Computed redesign of an antibody against a bacterial carbonic anhydrase

The target is a carbonic anhydrase from Corallococcus, and the binder is an antibody Fv.

Target sequence: MGRLWDYSSTHSRLAIEWNVQGERPAYLVLLGCSDIRMPTVWVAESPCVRAEGEGFVFTDKDVQIVFMYEFQFREDYHR

Starting antibody, VH and VL: VH: EVQLVQSGAEVKKPGDSLKISCKGSGYTFTNRWIGWVRQKPGKGLEWMGIISPESGRTRYSPSSLGQVSISVDKSISTAYLQWSSLKASDTAMYYCARTEVILLGYRLHAYMDYWGQGTLVTVSS VL: QSVLTQPPSVSAAPGQKVTISCSGSNSNYEKRFFSWYQQLPETAPKLLIYENNKRPSGIPDRFSGSKSGTSATLGITGLQTGDEADYYCGTNNYRSPDIVFGTGTKVTVL

Structure prediction before any mutation:
Amino acid sequence: MGRLWDYSSTHSRLAIEWNVQGERPAYLVLLGCSDIRMPTVWVAESPCVRAEGEGFVFTDKDVQIVFMYEFQFREDYHR
Amino acid sequence: EVQLVQSGAEVKKPGDSLKISCKGSGYTFTNRWIGWVRQKPGKGLEWMGIISPESGRTRYSPSSLGQVSISVDKSISTAYLQWSSLKASDTAMYYCARTEVILLGYRLHAYMDYWGQGTLVTVSS
Amino acid sequence: QSVLTQPPSVSAAPGQKVTISCSGSNSNYEKRFFSWYQQLPETAPKLLIYENNKRPSGIPDRFSGSKSGTSATLGITGLQTGDEADYYCGTNNYRSPDIVFGTGTKVTVL
Repeated sequence: MGRLWDYSSTHSRLAIEWNVQGERPAYLVLLGCSDIRMPTVWVAESPCVRAEGEGFVFTDKDVQIVFMYEFQFREDYHR
Repeated sequence: EVQLVQSGAEVKKPGDSLKISCKGSGYTFTNRWIGWVRQKPGKGLEWMGIISPESGRTRYSPSSLGQVSISVDKSISTAYLQWSSLKASDTAMYYCARTEVILLGYRLHAYMDYWGQGTLVTVSS
Repeated sequence: QSVLTQPPSVSAAPGQKVTISCSGSNSNYEKRFFSWYQQLPETAPKLLIYENNKRPSGIPDRFSGSKSGTSATLGITGLQTGDEADYYCGTNNYRSPDIVFGTGTKVTVL
């Protein structure tokens, strides 16, 4: 299960919450987002982050987020 | 072409301080992590830690935590490894390496795709 | 305890195949991705394999990687004298970028 957790337009920062079966929620924080195509909640199938050009692309089926700087995988995230 | 160029060899005494450098070029420096790897004479590779040049966030191996400091000056595309007080056991080759961090499903994969040439640090009593 | 065990050495004649194992004792290694590095004498390591079995550009296809359970394997076919080097596997906890290297394997070409 993927969910929009937090978004800061001032910092172009997007946080996604993940609920993995049998594990605690985890958070993916994307820095420098420029093209965000996502619902607020979706069923995660094959989420990926790969380098593309100078930046990165997050994908999961029809979800696509382009970001420039980095991503952080975190076991906790406070808004 | 991606290049990581490290500072020159160092000969030091126990108790000396030292700061060695790693300058990245051929890519956007702030968009990739920089890791540090130690190789003691005749031994294997030992991961020491990693830094995000964009945020300055660091992570250290258990053996490196509290023993060295990893830092970055992103204005000159340079990462640093620093000791406040060297020991003879710090004698080693030190590599910096660009670290690609990707996500595949729910799992991180980190790997070092480009390496500096190494900095030999010799600490003799 | 995160220990990645490799054989200390392997050897073969030119043209032959060698394989190098990388074994973890912790069940968490089943979920991890592996990379492999070549260190030629007196040089920095170079990435050979990432994502268990992918080659970066410029790495010939006689280098191959595979993973089964908690173990990863590097294969080198058509062995050449220029392949004489130390080889290291690497992996990370699937929730952190912290890399652990294997103990290393010296490949000798006879």

Every structure and every change in binding described here was computed, not measured: each outcome reflects how favorably a structure prediction model judged that variant's interface.

Trial 1 made two mutations in the heavy chain, H:N31H in CDR-H1 and H:E54Y in CDR-H2, with residues numbered sequentially along each chain. Think of the pair as a predicted upgrade to binding, and it became the parent for the next trial. H:Asn31 had hydrogen-bonded to the backbone of target Glu54 and Met68. H:His31 kept the bond to Glu54 and lay against Glu54 and Met68. H:Glu54 had touched only target Tyr69, whereas H:Tyr54 reached Leu31, Tyr69 and Glu70, and nearby H:Arg57 gained a hydrogen bond to target Gln72. Replacing an acid beside acidic Glu70 with an aromatic ring probably helped, though the two mutations were not separated.

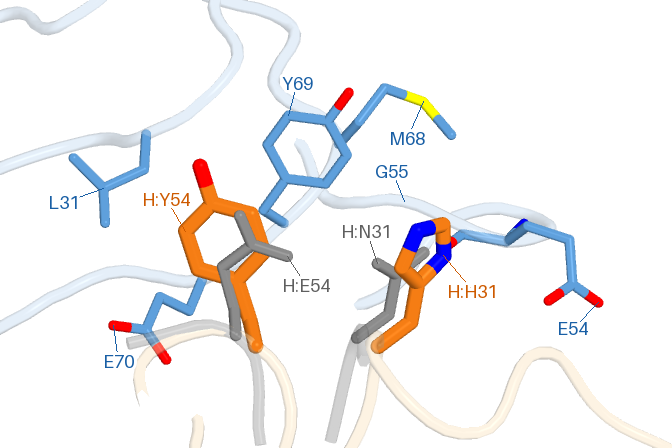
H:N31H and H:E54Y near target residues Leu31, Glu54, Met68, Tyr69 and Glu70, with the old side chains in gray, the new ones in orange and the target's residues in blue. Here and below, any dashes link polar atoms that lie close in one sampled model; the description keeps to bonds found in a majority of the models.

Trial 2 combined H:Y54D in CDR-H2 with H:Y106F in CDR-H3. With both in place, the overall complex was predicted to be more loosely bound than the parent, which was kept. H:Tyr54 had covered target Leu31, Tyr69 and Glu70; H:Asp54 touched only Tyr69 and put a negative charge close to that of Glu70. The hydrogen bond from H:Arg57 to Gln72 also disappeared. At the other site, H:Phe106 still met target Trp18 and Pro47, exchanging Ala44 for Val20. Charge repulsion at Glu70 is a plausible cause, but the pair was tested only together.

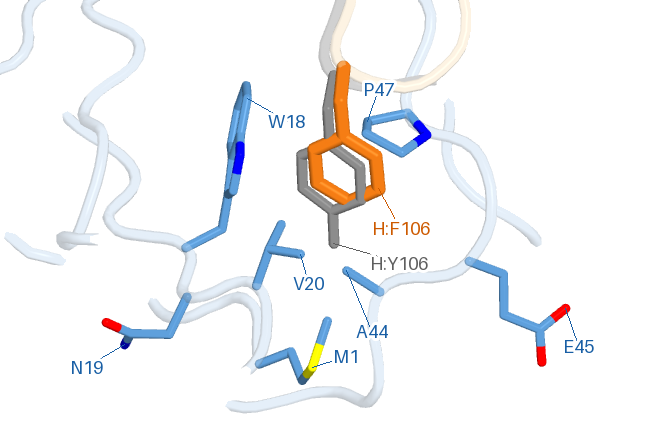
H:Y106F beside target residues Trp18, Val20, Ala44 and Pro47.

Trial 3 made the single mutation H:Y106G in CDR-H3. If it went ahead, the parent would be outperformed as a binder of the target, according to the prediction, so H:Gly106 was carried forward. H:Tyr106 had rested on target Trp18, Ala44 and Pro47. Glycine gave up that side-chain contact, but its backbone formed a hydrogen bond with the backbone of Pro47, and neighboring H:Leu103 gained contacts with Cys48 and Phe73. Removing the bulky ring may have let the loop sit closer to the target.

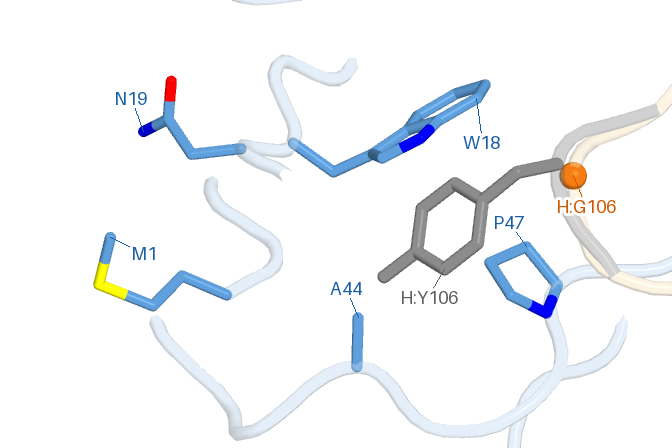
H:Y106G beside target residues Trp18, Ala44 and Pro47.

Trial 4 paired H:S52P in CDR-H2 with H:L108E in CDR-H3. Think of the two together as a predicted upgrade to binding; they were kept, and the result became the parent. H:Ser52 had hydrogen-bonded to target Glu70, while H:Pro52 simply lay against it. H:Glu108 touched the same two residues as H:Leu108 had, Phe71 and Phe73. Around them, H:Arg32 gained a hydrogen bond to the backbone of Glu54, H:Trp33 reached Glu70, and H:His31 moved from Met68 to Tyr69. On the other side of the ledger, H:Tyr54 lost its contact with Glu70 and L:Lys31 lost a salt bridge with Glu23. The new CDR-H1 contacts may account for the gain, but the contacts do not show which mutation produced them.

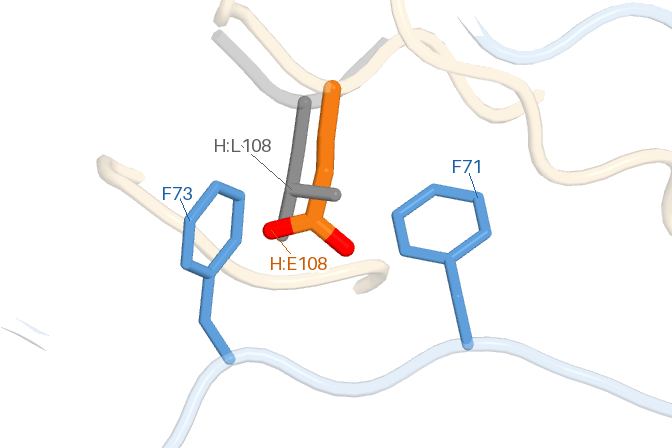
H:L108E beside target residues Phe71 and Phe73.

Trial 5 tested H:G105N in CDR-H3. With this mutation, the overall complex was predicted to be about as tightly bound as the parent, which was retained. H:Gly105 shared a backbone-to-backbone hydrogen bond with target Pro47. H:Asn105 preserved it and added a hydrogen bond to Ser46. The extra polar contact brought no clear predicted benefit, perhaps because it sits at the edge of what the loop already does well.

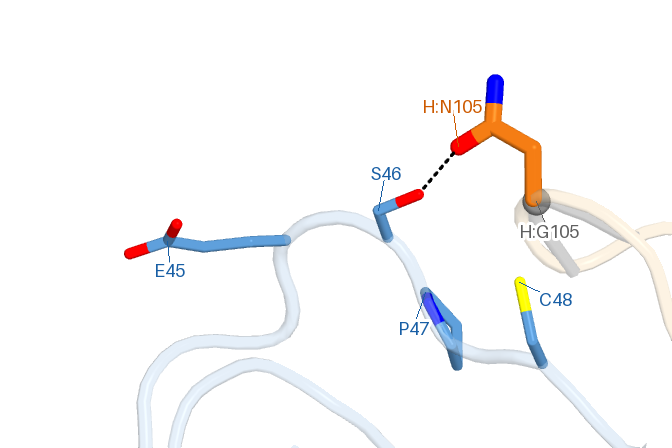
H:G105N beside target residues Ser46, Pro47 and Cys48.

Trial 6 joined H:R32Y in CDR-H1 to H:L103I in CDR-H3. If the pair went ahead, the parent would be by far the better binder of the target, as modelled, so neither mutation was adopted. H:Arg32 had hydrogen-bonded to the backbone of target Glu54 and covered Phe56; H:Tyr32 made no lasting contact. H:Ile103 kept most of leucine's contacts, including the backbone bond with Val49, but traded Pro47 for Leu28. The hydrogen bond from H:Thr28 to Glu54 was lost as well. The loss of arginine's contacts looks the likelier cause, though the trial cannot prove it.

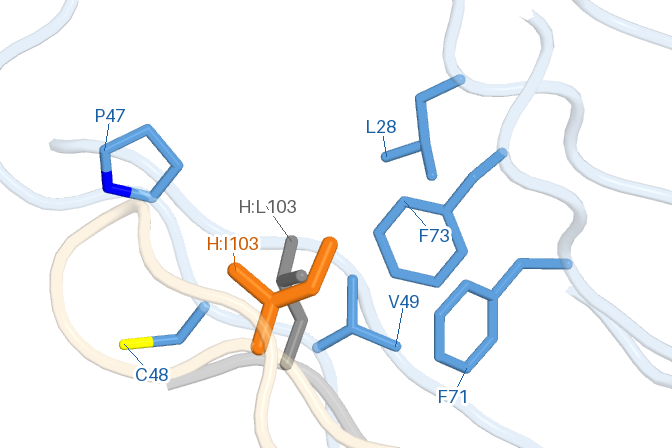
H:L103I beside target residues Leu28, Pro47, Cys48, Val49, Phe71 and Phe73.

Trial 7 tested H:L104I in CDR-H3. Think of it as a predicted downgrade to binding; the parent stayed in place. H:Leu104 had only grazed target Pro47, Cys48 and Arg50, and H:Ile104 settled against Arg50 alone. Elsewhere, the H:Arg107 salt bridge and the L:Tyr94 hydrogen bond, both to Glu23, were gone. Because the two side chains are equally greasy, the difference probably lies in shape, which affected more than the local contact.

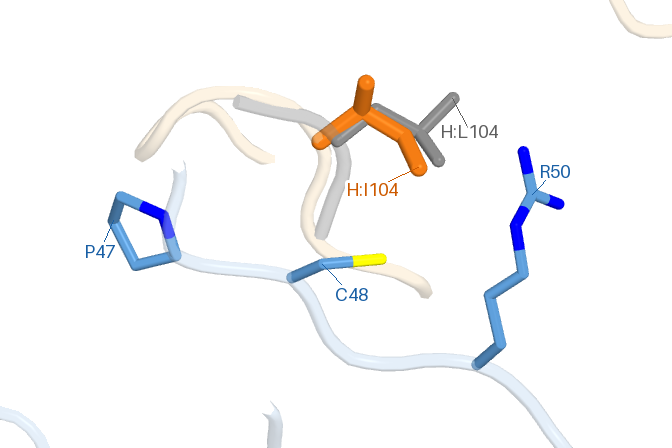
H:L104I beside target residues Pro47, Cys48 and Arg50.

Trial 8 tested H:T30E in CDR-H1. With this mutation, the overall complex was expected to be about as tightly bound as before, and the parent was kept. H:Thr30 had scarcely met target Tyr69, while the longer H:Glu30 lay against it. H:His31 also reached Met68, and H:Ser55 gained a hydrogen bond to Gln72, but H:Arg107 lost its salt bridge with Glu23. These gains and losses may simply have offset one another.

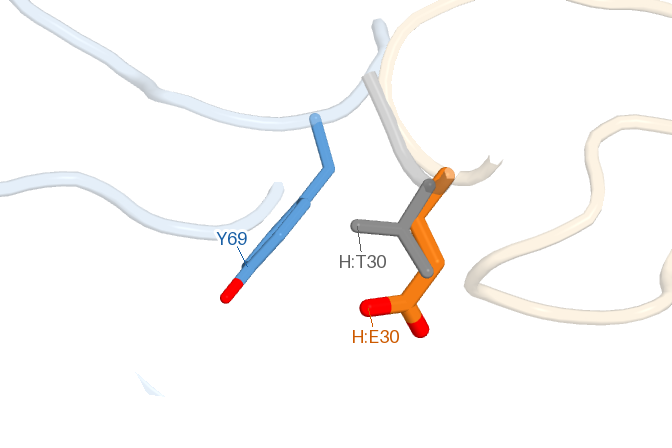
H:T30E beside target residue Tyr69.

Trial 9 combined H:L104D in CDR-H3 with L:K31Y in CDR-L1. If the pair went ahead, the parent would be much the better binder of the target, by the model's estimate, and it was retained. H:Asp104 formed a salt bridge with target Arg50, where H:Leu104 had made only glancing contact. Residue L:31 had no lasting target contact before or after. Meanwhile H:Leu103 lost Phe71 and H:Arg107 lost its salt bridge with Glu23. These losses seem too small to explain so large a drop, which shows that a new salt bridge does not guarantee a better interface.

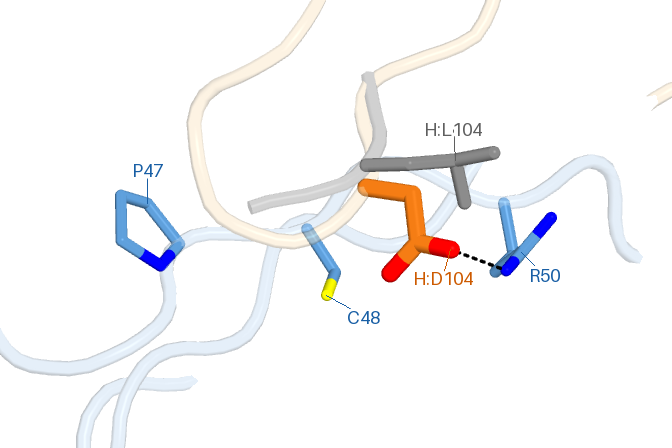
H:L104D beside target residues Pro47, Cys48 and Arg50.

Trial 10 tested H:Y54P in CDR-H2. Think of it as a large predicted downgrade to binding; H:Tyr54 remained in the parent. The tyrosine had covered target Leu31 and Tyr69. The model could not place H:Pro54 reliably, so its contacts cannot be described. Proline has no aromatic ring to offer these two residues, which probably contributed to the drop.

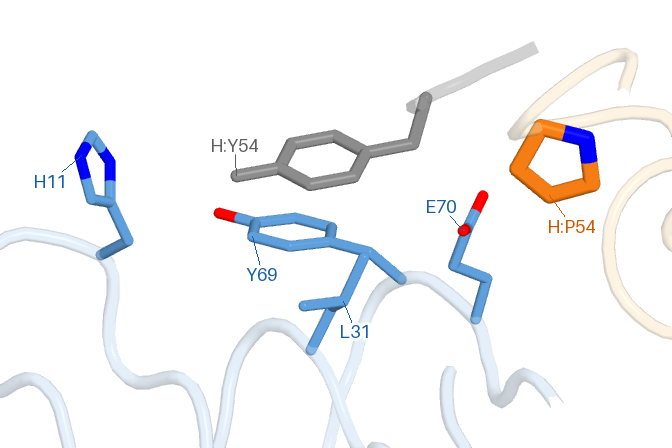
H:Y54P near target residues His11, Leu31, Tyr69 and Glu70.

Trial 11 tested H:Y54R at the same position. With this mutation, the overall complex was predicted to be more loosely bound, and the parent was kept. H:Arg54 still touched target Tyr69 but lost Leu31, and the backbone of H:Ser55 gave up its hydrogen bond to Glu70. A charged side chain is likely a poorer partner than an aromatic one for greasy Leu31.

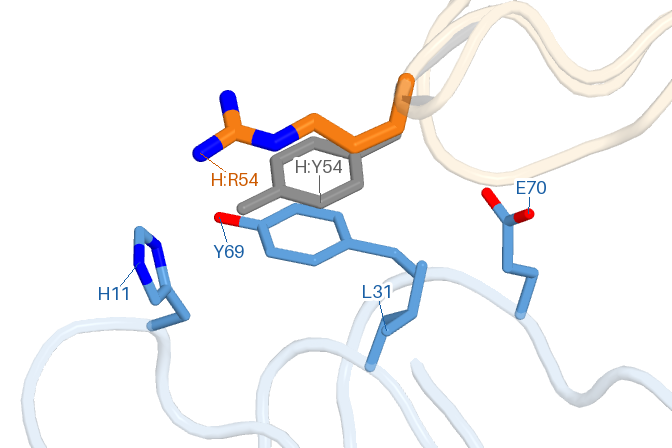
H:Y54R near target residues His11, Leu31, Tyr69 and Glu70.

Trial 12 tested L:R95T in CDR-L3. If it went ahead, the parent would be the better binder of the target, the model predicted, so L:Arg95 stayed. This arginine had formed a salt bridge with target Glu23, a hydrogen bond to the backbone of Arg24, and contacts with Ala26 and Phe73. L:Thr95 kept only Phe73. Two further links to Glu23, from H:Arg107 and L:Tyr94, also vanished. Threonine is short and uncharged, so it could not replace the salt bridge.

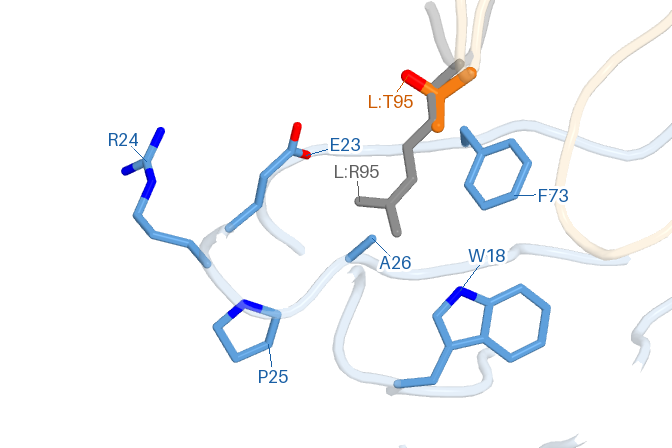
L:R95T beside target residues Glu23, Arg24, Ala26 and Phe73.

Trial 13 tested H:S55T in CDR-H2. Think of it as a predicted downgrade to binding; the parent was unchanged. H:Ser55 had bonded to target Glu70 through both its backbone and its side chain. H:Thr55 kept the side-chain bond and lay against Glu70, but lost the backbone one. H:Tyr54 also picked up contacts with His11. Threonine's extra bulk may have cost the backbone its place.

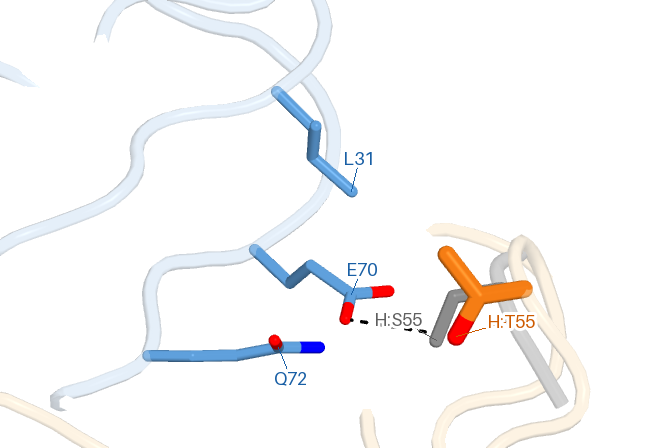
H:S55T beside target residues Leu31, Glu70 and Gln72.

Trial 14 paired H:H31F in CDR-H1 with L:Y94R in CDR-L3. With both, the overall complex was predicted to be more loosely bound, and the parent was kept. H:His31 had hydrogen-bonded to the backbone of target Glu54 and touched Glu54 and Tyr69; H:Phe31 touched only Glu54. H:Arg32 lost its contacts with Glu54 and Phe56. L:Arg94 exchanged tyrosine's hydrogen bond to Glu23 for a salt bridge, while H:Arg107 lost its own. Phenylalanine cannot make histidine's side-chain hydrogen bond, a likely but unisolated cause.

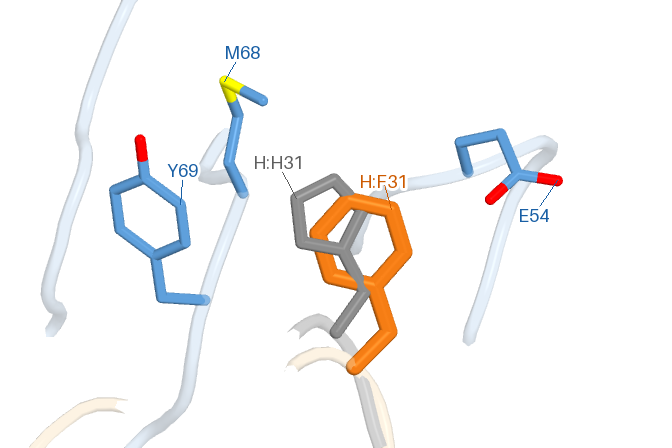
H:H31F beside target residues Glu54, Met68 and Tyr69.

Trial 15 combined H:L103I and H:E108G, both in CDR-H3. If the pair went ahead, the parent would be the better binder of the target, as computed, and it was retained. H:Ile103 gained target Trp18 and Leu28, lost Pro47, and kept its backbone bond with Val49. H:Glu108 had covered Phe71 and Phe73, but H:Gly108 only skimmed Phe73. Hydrogen bonds to Glu54 from H:Thr28 and H:Arg32 also disappeared. Glycine's lack of a side chain may have mattered, though the pair was not separated.

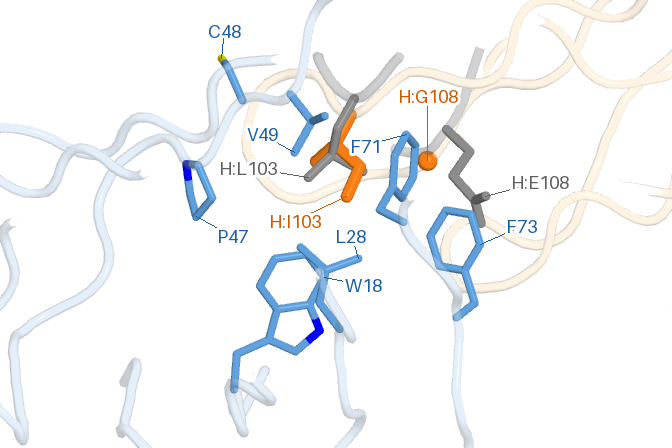
H:L103I and H:E108G near target residues Trp18, Leu28, Pro47, Val49, Phe71 and Phe73.

Trial 16 paired H:L103F in CDR-H3 with L:E51D in CDR-L2. Think of the two together as a predicted downgrade to binding; neither was carried forward. H:Phe103 touched more of the target than leucine had, adding Trp18, Leu28 and Phe58 while losing Cys48. L:Asp51, one carbon shorter than glutamate, lost the salt bridge with Arg50. The H:Thr28 and H:Arg32 hydrogen bonds to Glu54 were lost too. The larger ring may have disturbed the fit elsewhere, but the missing salt bridge is an equally fair suspect.

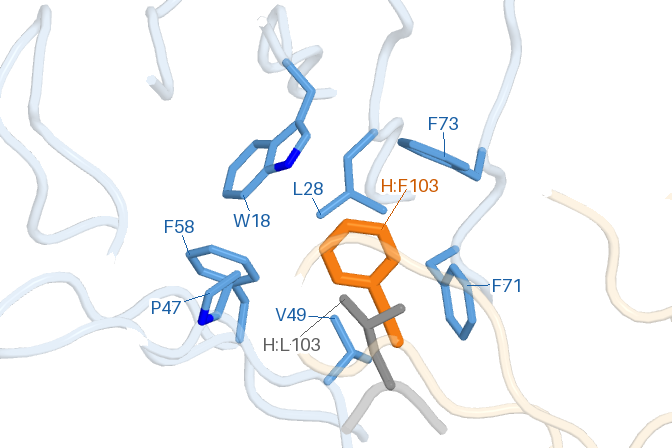
H:L103F beside target residues Trp18, Leu28, Pro47, Val49, Phe58, Phe71 and Phe73.

Trial 17 tested H:I102M in CDR-H3. With this mutation, the overall complex was predicted to be more loosely bound, and the parent was kept. H:Ile102 had made only light contact with target Val49, Arg50, Ala51 and Phe71, and H:Met102 lay against Arg50. In CDR-H1, H:His31 shifted its hydrogen bond from the backbone of Glu54 to that of Gly55, and H:Arg32 lost its bond to Glu54. Methionine's longer, more flexible chain may have unsettled the loop's fit.

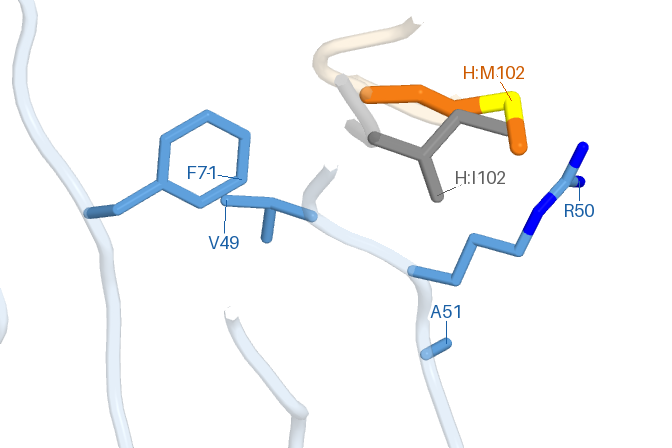
H:I102M beside target residues Val49, Arg50, Ala51 and Phe71.

Trial 18 tested H:P52Y in CDR-H2. If it went ahead, the parent would be by far the better binder of the target, the model predicted, so H:Pro52 stayed. H:Tyr52 still touched target Glu70 and added a hydrogen bond to the backbone of Tyr69. However, the whole antibody shifted on the target, and H:Tyr54 lost Leu31, H:Arg32 its bond to Glu54, and H:Ser55 its backbone bond to Glu70. The bulky ring probably did not fit where compact proline had.

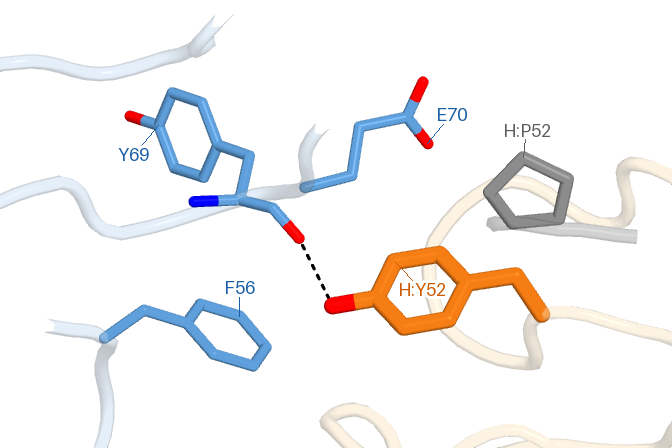
H:P52Y beside target residues Phe56, Tyr69 and Glu70.

The overall best was therefore the parent established in trial 4, which carries H:N31H, H:S52P, H:E54Y, H:Y106G and H:L108E. It was predicted to bind far better than the starting antibody.

Final antibody, VH and VL: VH: EVQLVQSGAEVKKPGDSLKISCKGSGYTFTHRWIGWVRQKPGKGLEWMGIIPPYSGRTRYSPSSLGQVSISVDKSISTAYLQWSSLKASDTAMYYCARTEVILLGGREHAYMDYWGQGTLVTVSS VL: QSVLTQPPSVSAAPGQKVTISCSGSNSNYEKRFFSWYQQLPETAPKLLIYENNKRPSGIPDRFSGSKSGTSATLGITGLQTGDEADYYCGTNNYRSPDIVFGTGTKVTVL

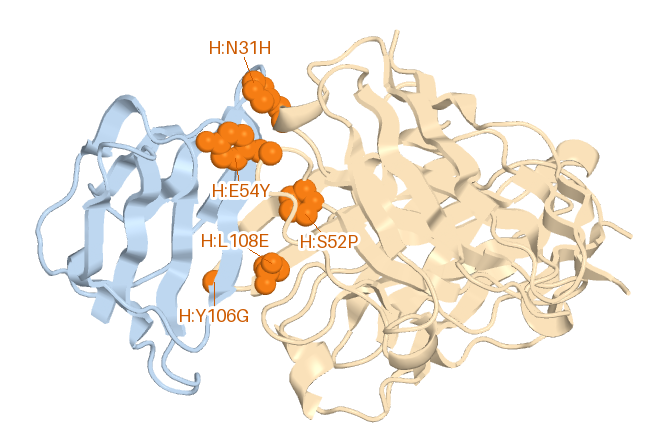
The whole final complex, with the target in pale blue, the binder in pale orange and the side chains that differ from the start as orange spheres.

Taken together, the predictions favor a binder that meets this target with three kinds of side chain. Around target Leu31, Tyr69 and Glu70, they favor an aromatic residue at H:54, since proline and arginine each did worse alone, and a small serine at H:55. Compact proline suits H:52 better than tyrosine, although its advantage over serine was seen only alongside H:L108E. Near target Glu54, hydrogen-bonding side chains at H:31 and H:32 look valuable, but both positions were tested only in pairs.

In CDR-H3, leucine at H:103 fills the greasy patch formed by Pro47, Cys48, Val49, Phe71 and Phe73. Isoleucine and phenylalanine there appeared only in losing pairs, so that preference is provisional. Isoleucine at H:102, leucine at H:104 and glycine at H:106 are better supported, each by a single mutation. Glutamate at H:108 was tolerated against two phenylalanines, but its own contribution is unknown.

Target Glu23 calls for positive charge, best supported by L:Arg95. H:Arg107 also pairs with it, yet that salt bridge was lost in a neutral variant too, so its loss alone need not be costly. L:Glu51 offers the matching negative charge for target Arg50, though its replacement was never tested alone. The predictions advise against acidic residues near Glu70, bulk at H:52 or H:106, and trusting an added contact by itself: several variants gained one and were still predicted to bind less well.